The target is a copper chaperone from Chitinophagaceae, possibly a single domain of it: MEILVFKTNLINTDHINHVKPVLNLHPLIIEWNVDLHDCDKILRVVAENIPAVEVEKILYDAGYVCEALK

The starting antibody Fv has heavy (HC) and light (LC) chains, each numbered sequentially: VH: EVQLVESGGGLVQPGGSLRLSCAASGFTFIPPIAVWVRQAPGKGLEWVAFIWLGSSSKYYADTMKGRFTISRDNSKNTLYLQMNSLRAEDTAVYYCTRLGGKKDPSYVWGQGTLVTVSS VL: DIQMTQSPSSLSASVGDRVTITCSASSSTSLVYWYQQKPGKSPKPWIYRVSNLASGVPSRFSGSGSGTDFTLTISSLQPEDFATYYCQHLSFTGLTFGQGTKVEIK

Modelled complex:
Amino acid sequence: MEILVFKTNLINTDHINHVKPVLNLHPLIIEWNVDLHDCDKILRVVAENIPAVEVEKILYDAGYVCEALK
Amino acid sequence: EVQLVESGGGLVQPGGSLRLSCAASGFTFIPPIAVWVRQAPGKGLEWVAFIWLGSSSKYYADTMKGRFTISRDNSKNTLYLQMNSLRAEDTAVYYCTRLGGKKDPSYVWGQGTLVTVSS
Amino acid sequence: DIQMTQSPSSLSASVGDRVTITCSASSSTSLVYWYQQKPGKSPKPWIYRVSNLASGVPSRFSGSGSGTDFTLTISSLQPEDFATYYCQHLSFTGLTFGQGTKVEIK
């Protein structure tokens, strides 16, 4: 089980509600959250063996910027 | 409601080819993975291939590599399995399925399409 | 890929019995799924992510486990529970099923 961390432009709860279905449907994603208080709008994803680029593509397909942090 | 319908099965000679289709309908949100699974008569479930619908990354069971190709047509909500160089051991019912996460775990499998490979 | 080994391959039990099916993974995982299949029917999702019951699954079913060892338990076997049960693991690059456990009612 791994934690992946991303910088995003998810700035409010409407954006979070927009990505919620696609993140919740992903079979490799165990849980996730967005820290709206962080200036980088940090998305944290708890998952098993998912490439960071797969999460980035999910967000990009929904219309958001998403960049993995090391 | 959610429905997956396989088609394209039939009787084929060894060395032949078939293309299976799986038409999807009734989804509110599309699960991110589409899967082919087969079951030989009287045997257990065996994974064939899957595709990640976002990235289009494709993966195959080792015994199918080079002979089977998974693909999709998003405009028709259809998943395909191209099967070439068929062998008698490929005789099975072929199911398509989608694997969901925590919010939609109860995806219906298709009813399957029978492929029979014999001379 | 992670291999899934089920035990037993078959069992017979009486109505009301407690039944336990085990599944061992070749490597540690938290993504274990269970399916029920009745003769002549497609498999049904039964338990997802180790311990969560799929919609419509009776509460007499439970899933548990961690690391490499996982179980499906029926607390009080009913006649409609005869079926074959499969465990399954999913990774980004592959999917594996256990060989199945056939449950028969005496």
């Amino acid at each position: 089980m791994e934690i992946l961390v991303f910088k995003t432009n998810l700035i409010n709860t409407d954006h979070i509600n927009h990505v919620k279905p696609v993140l919740n449907l992903h079979p490799l994603i165990i849980e996730w959250n967005v820290d709206l208080h962080d200036c980088d709008k940090i998305l944290r994803v708890v998952a098993e063996n998912i490439p960071a680029v797969e999460v980035e593509k999910i967000l990009y397909d929904a219309g958001y910027v998403c960049e993995a942090l090391k | 409601e959610v429905q997956l319908v396989e088609s394209g099965g039939g009787l084929v000679q060894p060395g032949g080819s078939l293309r299976l289709s799986c038409a999807a309908s009734g989804f509110t949100f599309i699960p991110p993975i589409a899967v082919w699974v087969r079951q030989a008569p009287g045997k257990g479930l065996e994974w064939v291939a899957f595709i990640w619908l976002g990235s289009s990354s494709k993966y195959y069971a080792d015994t199918m590599k080079g002979r089977f190709t998974i693909s999709r047509d998003n405009s028709k909500n259809t998943l395909y399995l191209q099967m070439n160089s068929l062998r008698a051991e490929d005789t099975a019912v072929y199911y398509c399925t989608r694997l969901g996460g925590k919010k939609d775990p109860s995806y219906v499998w298709g009813q399957g399409t029978l492929v029979t490979v014999s001379s | 890929d992670i291999q899934m080994t089920q035990s037993p391959s078959s069992l017979s039990a009486s109505v009301g019995d407690r039944v336990t099916i085990t599944c061992s993974a070749s490597s540690s995982t938290s993504l274990v799924y269970w399916y029920q299949q009745k003769p002549g029917k497609s498999p049904k999702p039964w338990i997802y992510r180790v311990s969560n019951l799929a919609s419509g699954v009776p509460s007499r079913f439970s899933g548990s486990g961690s690391g490499t060892d996982f179980t499906l338990t029926i607390s009080s076997l009913q006649p409609e529970d005869f079926a074959t049960y499969y465990c399954q693991h999913l990774s980004f690059t592959g999917l594996t099923f256990g060989q199945g456990t056939k449950v028969e009612i005496k």

Every structure and outcome here reflects how a prediction model sees the interface, and none comes from a laboratory measurement.

What does LC Leu31→Ala, in CDR-L1, do to the starting design? The predicted effect is neutral. Leucine rests against target Leu28, Ile30 and Glu48, whereas alanine only grazes Leu28 and Glu48, and some nearby hydrogen bonds disappear. New packing of LC Phe92 against target Ile50 may compensate. The starting design remains the current lead.

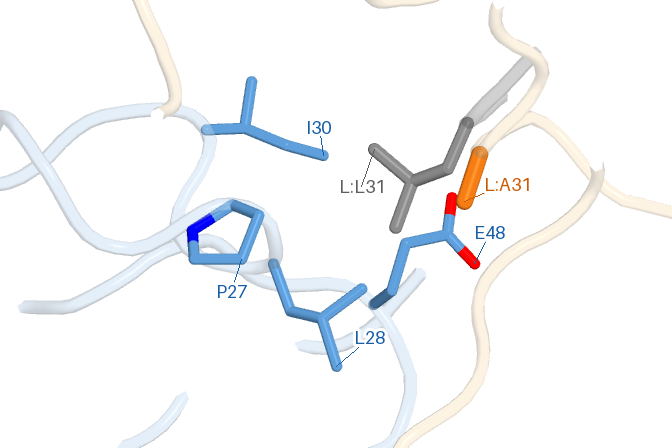
LC Leu31→Ala, with the old side chain gray, the new one orange, and target Pro27, Leu28, Ile30 and Glu48 blue. Only one of the repeated predictions is pictured each time, with dashes for its possible hydrogen bonds; some don't hold up in repeat predictions, and the text doesn't count them.

How does the neighboring mutation LC Ser30→Val fare? The modelled interface deteriorates, so serine stays. Its backbone and side chain both hydrogen-bond to target Glu48, while valine makes neither bond. LC Tyr33 and LC Arg49 also lose bonds to the target backbone, suggesting that the branched side chain disturbs the local fit.

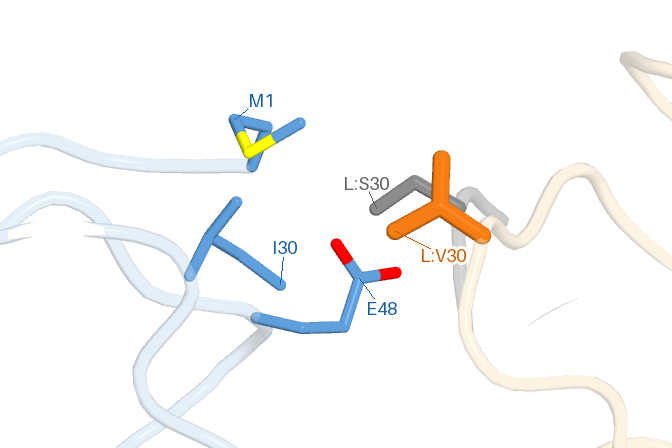
LC Ser30→Val beside target Met1, Ile30 and Glu48.

What follows from combining HC Ile33→Phe in CDR-H1 with HC Trp52→Thr in CDR-H2? The predicted effect is strongly negative, and both are discarded. Isoleucine only brushes target Pro27, but tryptophan covers His26, Pro27 and Leu28. The variant cannot be placed reliably. Losing the broad ring is a plausible cause, though this step cannot separate the mutations.

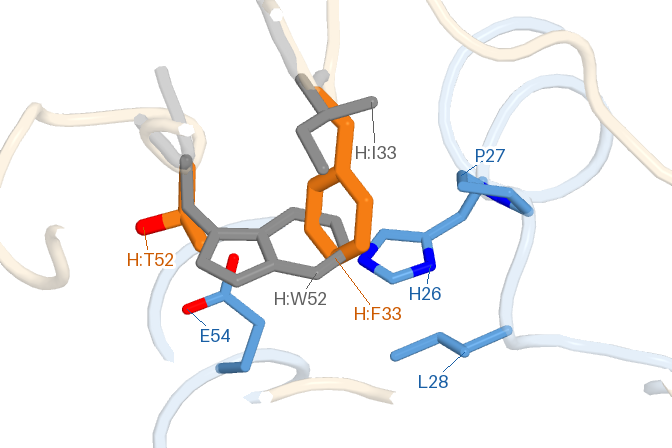
HC Trp52→Thr and HC Ile33→Phe near target His26, Pro27, Leu28 and Glu54.

What about LC Tyr33→Arg in CDR-L1 together with LC Phe92→Tyr in CDR-L3? The modelled interface improves, and this variant becomes the current lead. Arginine gives up a hydrogen bond to the backbone of target Pro27, against which HC Leu99 now packs. LC Tyr92 keeps phenylalanine's contacts with target Leu28, Pro51 and Glu54 and adds a hydrogen bond to Glu54. The hydroxyl may help, but the gain belongs to the pair.

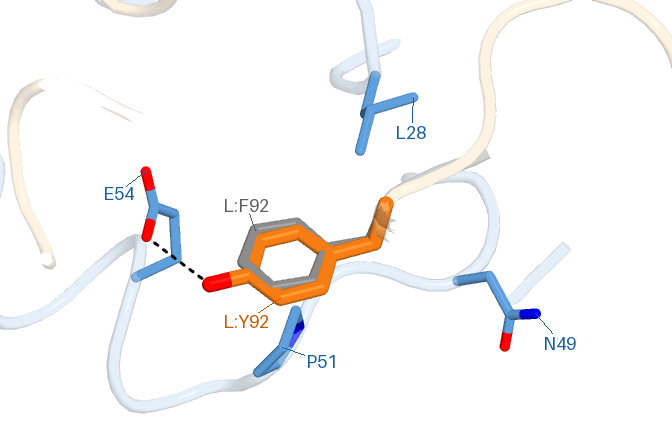
LC Phe92→Tyr among target Leu28, Asn49, Pro51 and Glu54.

How does the current lead respond to LC Ser30→Tyr? The predicted effect is negligible, and serine is retained. By now serine bonds to target Glu48 only through its backbone. Tyrosine preserves that bond and leans on target Met1, so bulk alone is unlikely to explain valine's result.

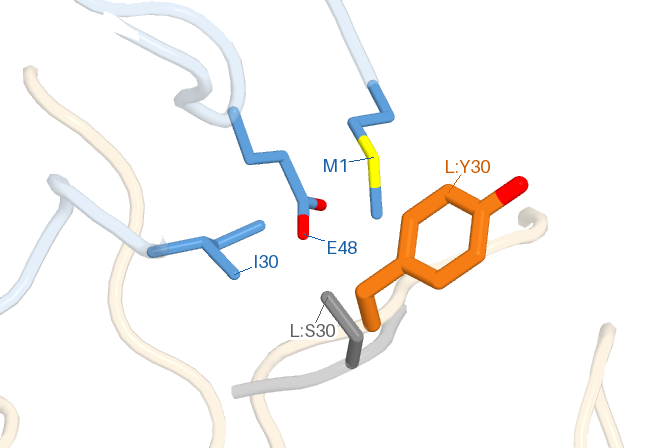
LC Ser30→Tyr beside target Met1, Ile30 and Glu48.

What happens with LC Tyr92→Leu? The modelled interface deteriorates sharply, so tyrosine stays. Its ring spans target Leu28, Pro51 and Glu54, with a hydrogen bond to the last, whereas the leucine variant yields no trustworthy complex. Since phenylalanine also supports a complex, the aromatic surface probably matters more than the hydroxyl.

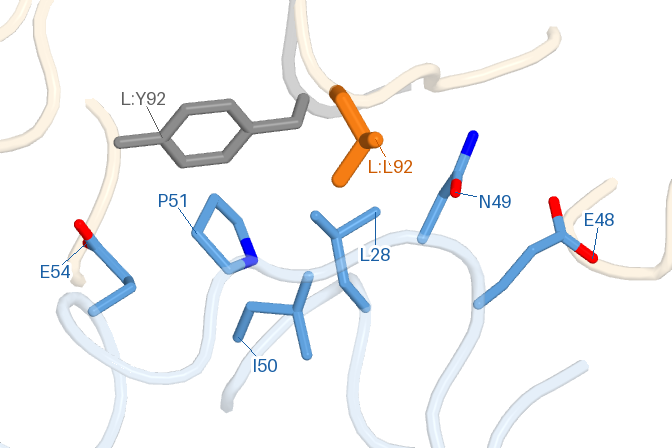
LC Tyr92→Leu, overlaid on the earlier design's pose, near target Leu28, Pro51 and Glu54.

What does HC Trp52→Ser do on its own? Its predicted effect is severely negative, and it is rejected. With the indole gone from target His26, Pro27 and Leu28, no dependable binding arrangement emerges. This step isolates the position and suggests that a small polar side chain cannot cover that loop.

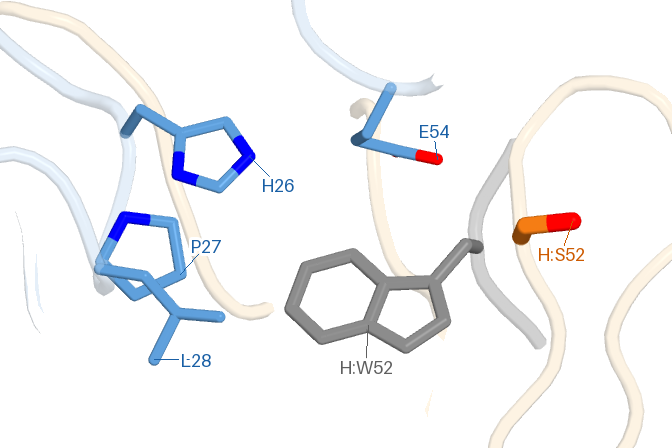
HC Trp52→Ser, overlaid on the earlier design's pose, near target His26, Pro27 and Leu28.

Further along CDR-H2, what comes of HC Ser55→Leu? The predicted effect is positive, and leucine joins the current lead. Serine offers one hydrogen bond to target Glu54. Leucine lies along the target helix at Val53, Glu54 and Lys57, while the backbones of HC Gly54 and HC Leu55 bond to Glu54. Even charged residues have nonpolar stems, which probably suit leucine.

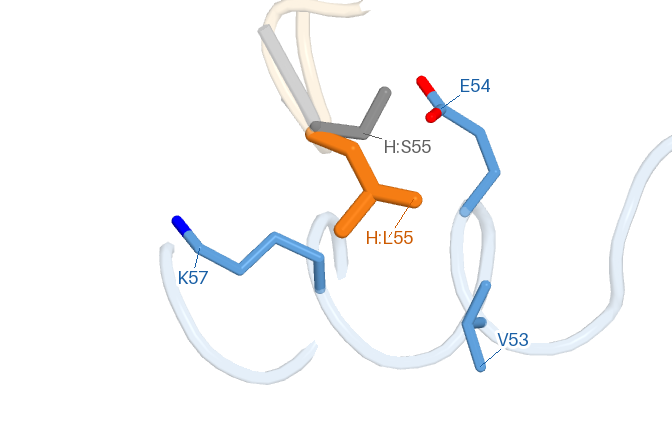
HC Ser55→Leu beside target Val53, Glu54 and Lys57.

How does HC Phe29→Leu, in CDR-H1, compare? The modelled interface holds steady, and phenylalanine is kept. Leucine maintains the contact with target Pro21 and adds Leu25, but both CDR-H2 backbone bonds to target Glu54 vanish. Either hydrophobic side chain seems adequate here.

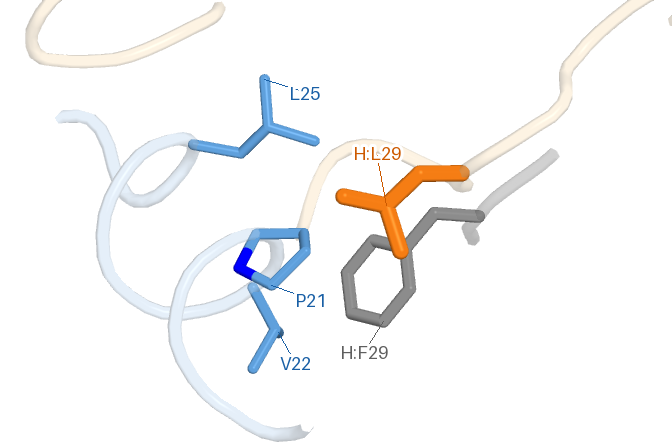
HC Phe29→Leu near target Pro21, Val22 and Leu25.

What results from pairing HC Pro32→Ala in CDR-H1 with HC Leu55→Gly? The modelled interface deteriorates greatly, and neither is adopted. Proline fits against target Leu25, His26 and Pro27, but alanine reaches only His26. Glycine leaves just a faint contact with target Lys57, and the CDR-H2 backbone bonds to Glu54 go. Two patches shrink at once, so the cost cannot be assigned to either.

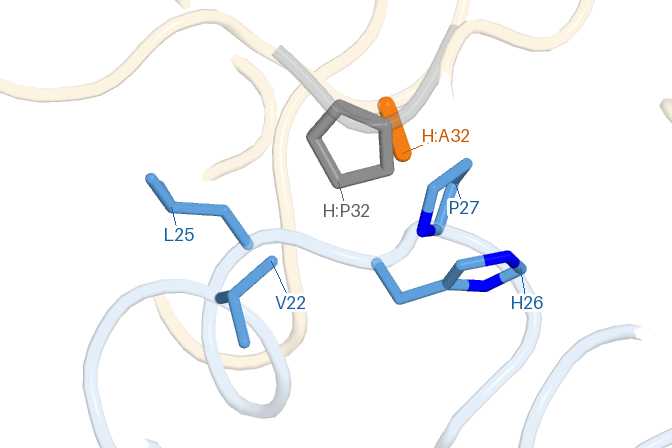
HC Pro32→Ala near target Leu25, His26 and Pro27.

What does LC Leu31→Ala do in the current lead? Again the predicted effect is neutral, and leucine remains. Alanine keeps the contact with target Glu48 but loses Leu28, and LC Tyr92 picks up target Ile50. A few other contacts lapse. The repeated result suggests that this leucine contributes little.

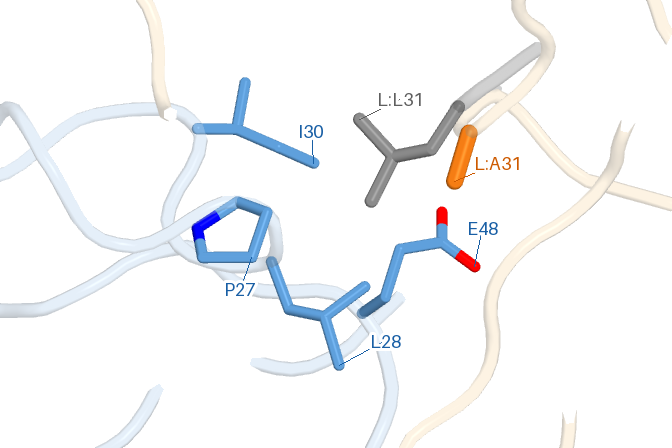
LC Leu31→Ala near target Pro27, Leu28, Ile30 and Glu48.

How do HC Gly54→Glu and HC Leu55→His fare together? The predicted effect is heavily negative, so the pair is dropped. Glutamate replaces glycine's backbone bond to target Glu54 with a negative charge close to target Asp61. Histidine bonds to Glu54 and touches Lys57 but loses leucine's contact with Val53. Repulsion and reduced packing could both contribute.

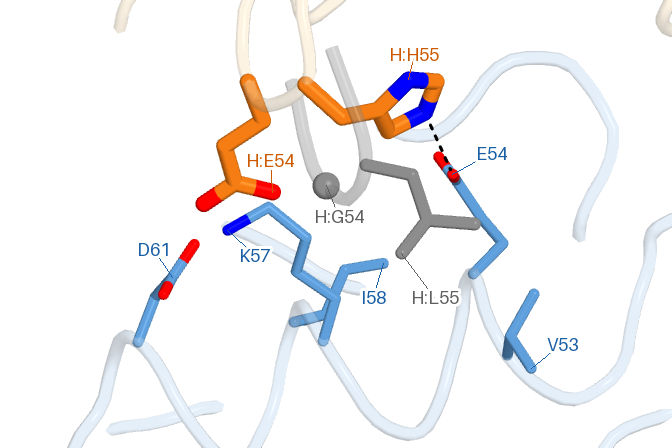
HC Gly54→Glu and HC Leu55→His beside target Val53, Glu54, Lys57 and Asp61.

What is the effect of LC Thr29→Asn, in CDR-L1? The modelled interface is essentially unchanged in quality, and threonine stays. Asparagine loses threonine's hydrogen bond to target Glu48, and the bond from LC His89 to that residue goes too. These bonds may be worth little because water can readily replace them.

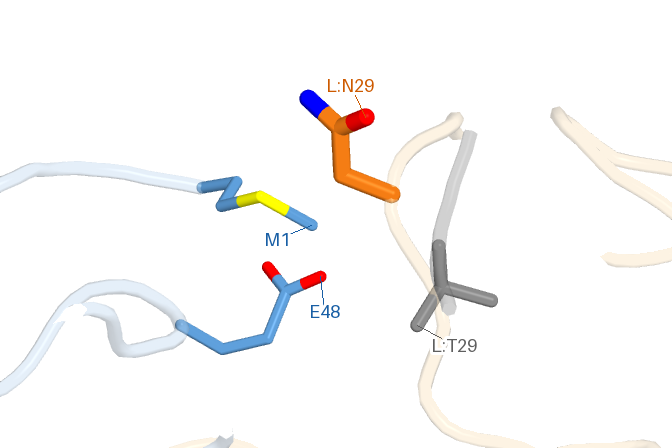
LC Thr29→Asn near target Met1 and Glu48.

In CDR-H3, what does HC Gly101→Lys bring? The predicted effect is about nil, so glycine is retained. Its backbone bond to the backbone of target Leu25 gives way to lysine packing against Asn24 and bonding to the backbone of Ile29. The exchange appears even.

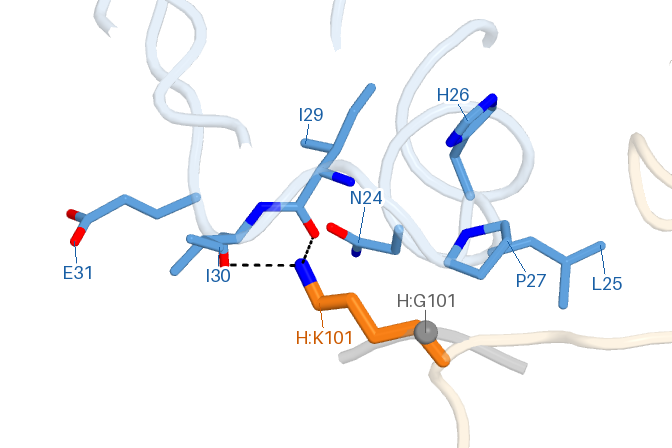
HC Gly101→Lys near target Asn24, Leu25 and Ile29.

What about HC Leu55→Gln? The modelled interface neither improves nor deteriorates, and leucine carries on. Glutamine still packs against target Val53 and Lys57 and bonds to the backbone of Val53, although the CDR-H2 contacts with target Glu54 are lost. Reaching along the helix thus seems more important than being strictly hydrophobic.

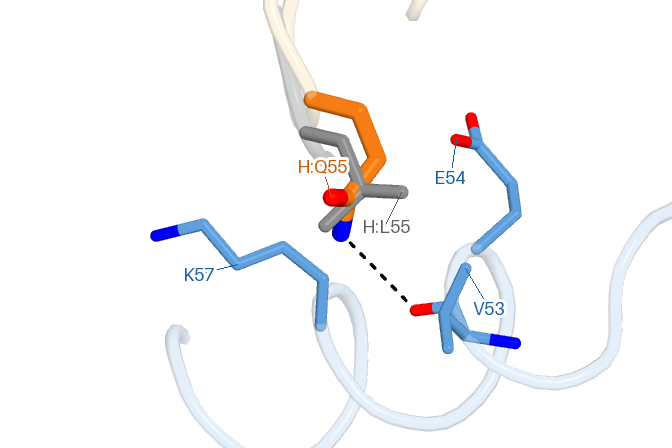
HC Leu55→Gln beside target Val53, Glu54 and Lys57.

What happens with HC Gly54→Tyr? The modelled interface improves, making this variant the current lead. The backbone bonds from HC positions 54 and 55 to target Glu54 disappear, but the ring settles against target Lys57, Ile58 and Asp61. HC Lys103 and HC Tyr107 also gain contacts with target Asn24 and Leu25, respectively. Covering more helix with an uncharged ring probably outweighs the lost bonds.

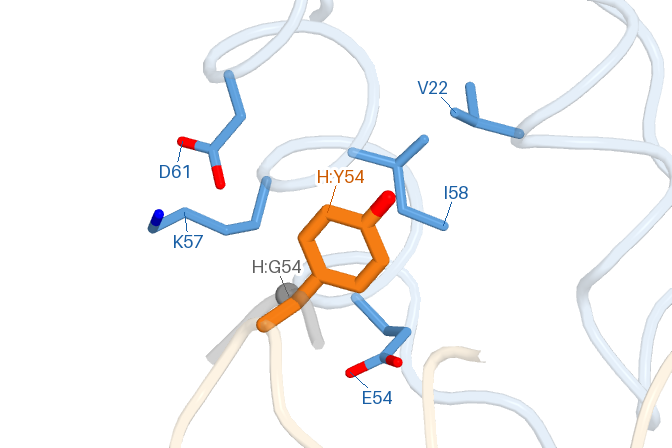
HC Gly54→Tyr beside target Lys57, Ile58 and Asp61.

How does HC Pro31→Gly, in CDR-H1, turn out? The predicted effect is neutral, and proline is kept. Glycine largely withdraws from target Leu25, as do HC Asp104 and HC Tyr107, while HC Phe29 leaves target Pro21. The contacts do not explain why these losses are tolerated.

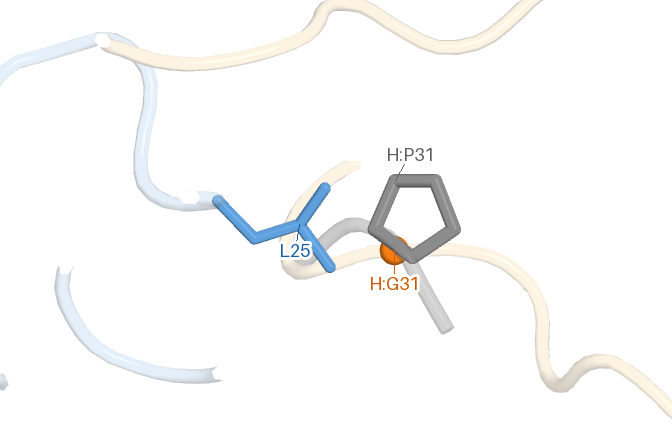
HC Pro31→Gly next to target Leu25.

What does LC Leu31→Ile change? The modelled interface is about as good as before, so leucine stays. Isoleucine keeps target Leu28 and Glu48 but loses Ile30. LC Tyr92 gains target Ile50, and HC Tyr107 leaves target Leu25. As with alanine, this position appears forgiving.

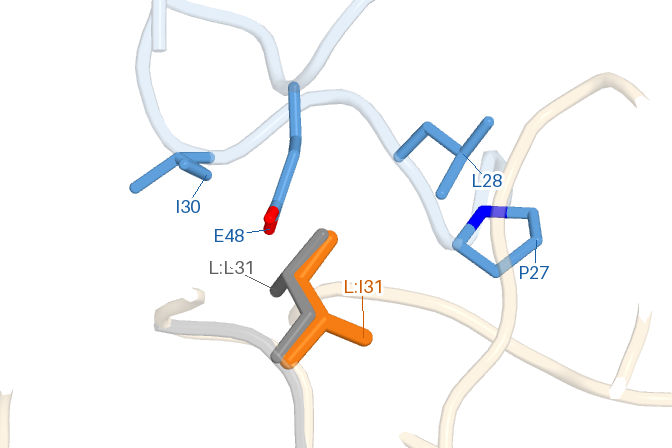
LC Leu31→Ile near target Pro27, Leu28, Ile30 and Glu48.

The best design overall carries HC Gly54→Tyr, HC Ser55→Leu, LC Tyr33→Arg and LC Phe92→Tyr. Its modelled interface improves greatly on the start and is predicted with confidence.

Its sequence is: VH: EVQLVESGGGLVQPGGSLRLSCAASGFTFIPPIAVWVRQAPGKGLEWVAFIWLYLSSKYYADTMKGRFTISRDNSKNTLYLQMNSLRAEDTAVYYCTRLGGKKDPSYVWGQGTLVTVSS VL: DIQMTQSPSSLSASVGDRVTITCSASSSTSLVRWYQQKPGKSPKPWIYRVSNLASGVPSRFSGSGSGTDFTLTISSLQPEDFATYYCQHLSYTGLTFGQGTKVEIK

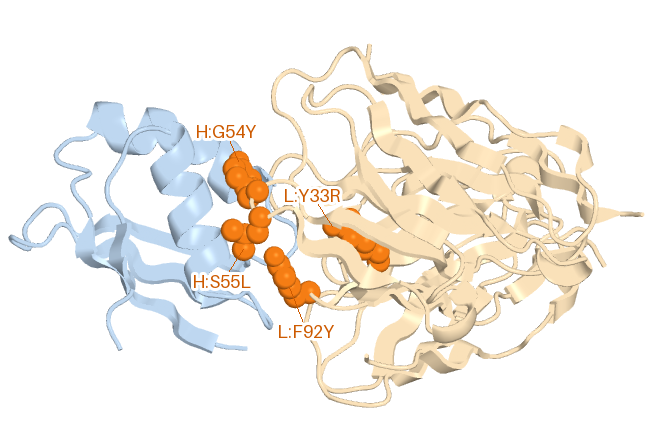
The whole final complex, with the target pale blue, the binder pale orange and side chains that differ from the start as orange spheres.

Against this target, the predictions favor two aromatic anchors: HC Trp52 over the target's His26–Leu28 loop, and LC Tyr92 against target Leu28, Pro51 and Glu54. They also favor covering the target helix from Val53 to Asp61, with tyrosine at HC position 54 and leucine or glutamine at HC position 55. HC Pro32 is worth keeping against target Leu25–Pro27, although it is never tested alone. HC positions 29, 31 and 101 and LC positions 29 and 31 tolerate the substitutions tried, and several individual hydrogen bonds look dispensable.

The predictions disfavor small polar residues at HC position 52, leucine at LC position 92 and valine at LC position 30. On the weaker evidence of paired mutations, they also argue against a negative charge near target Asp61 and against trimming the side chains at HC positions 32 and 55 together.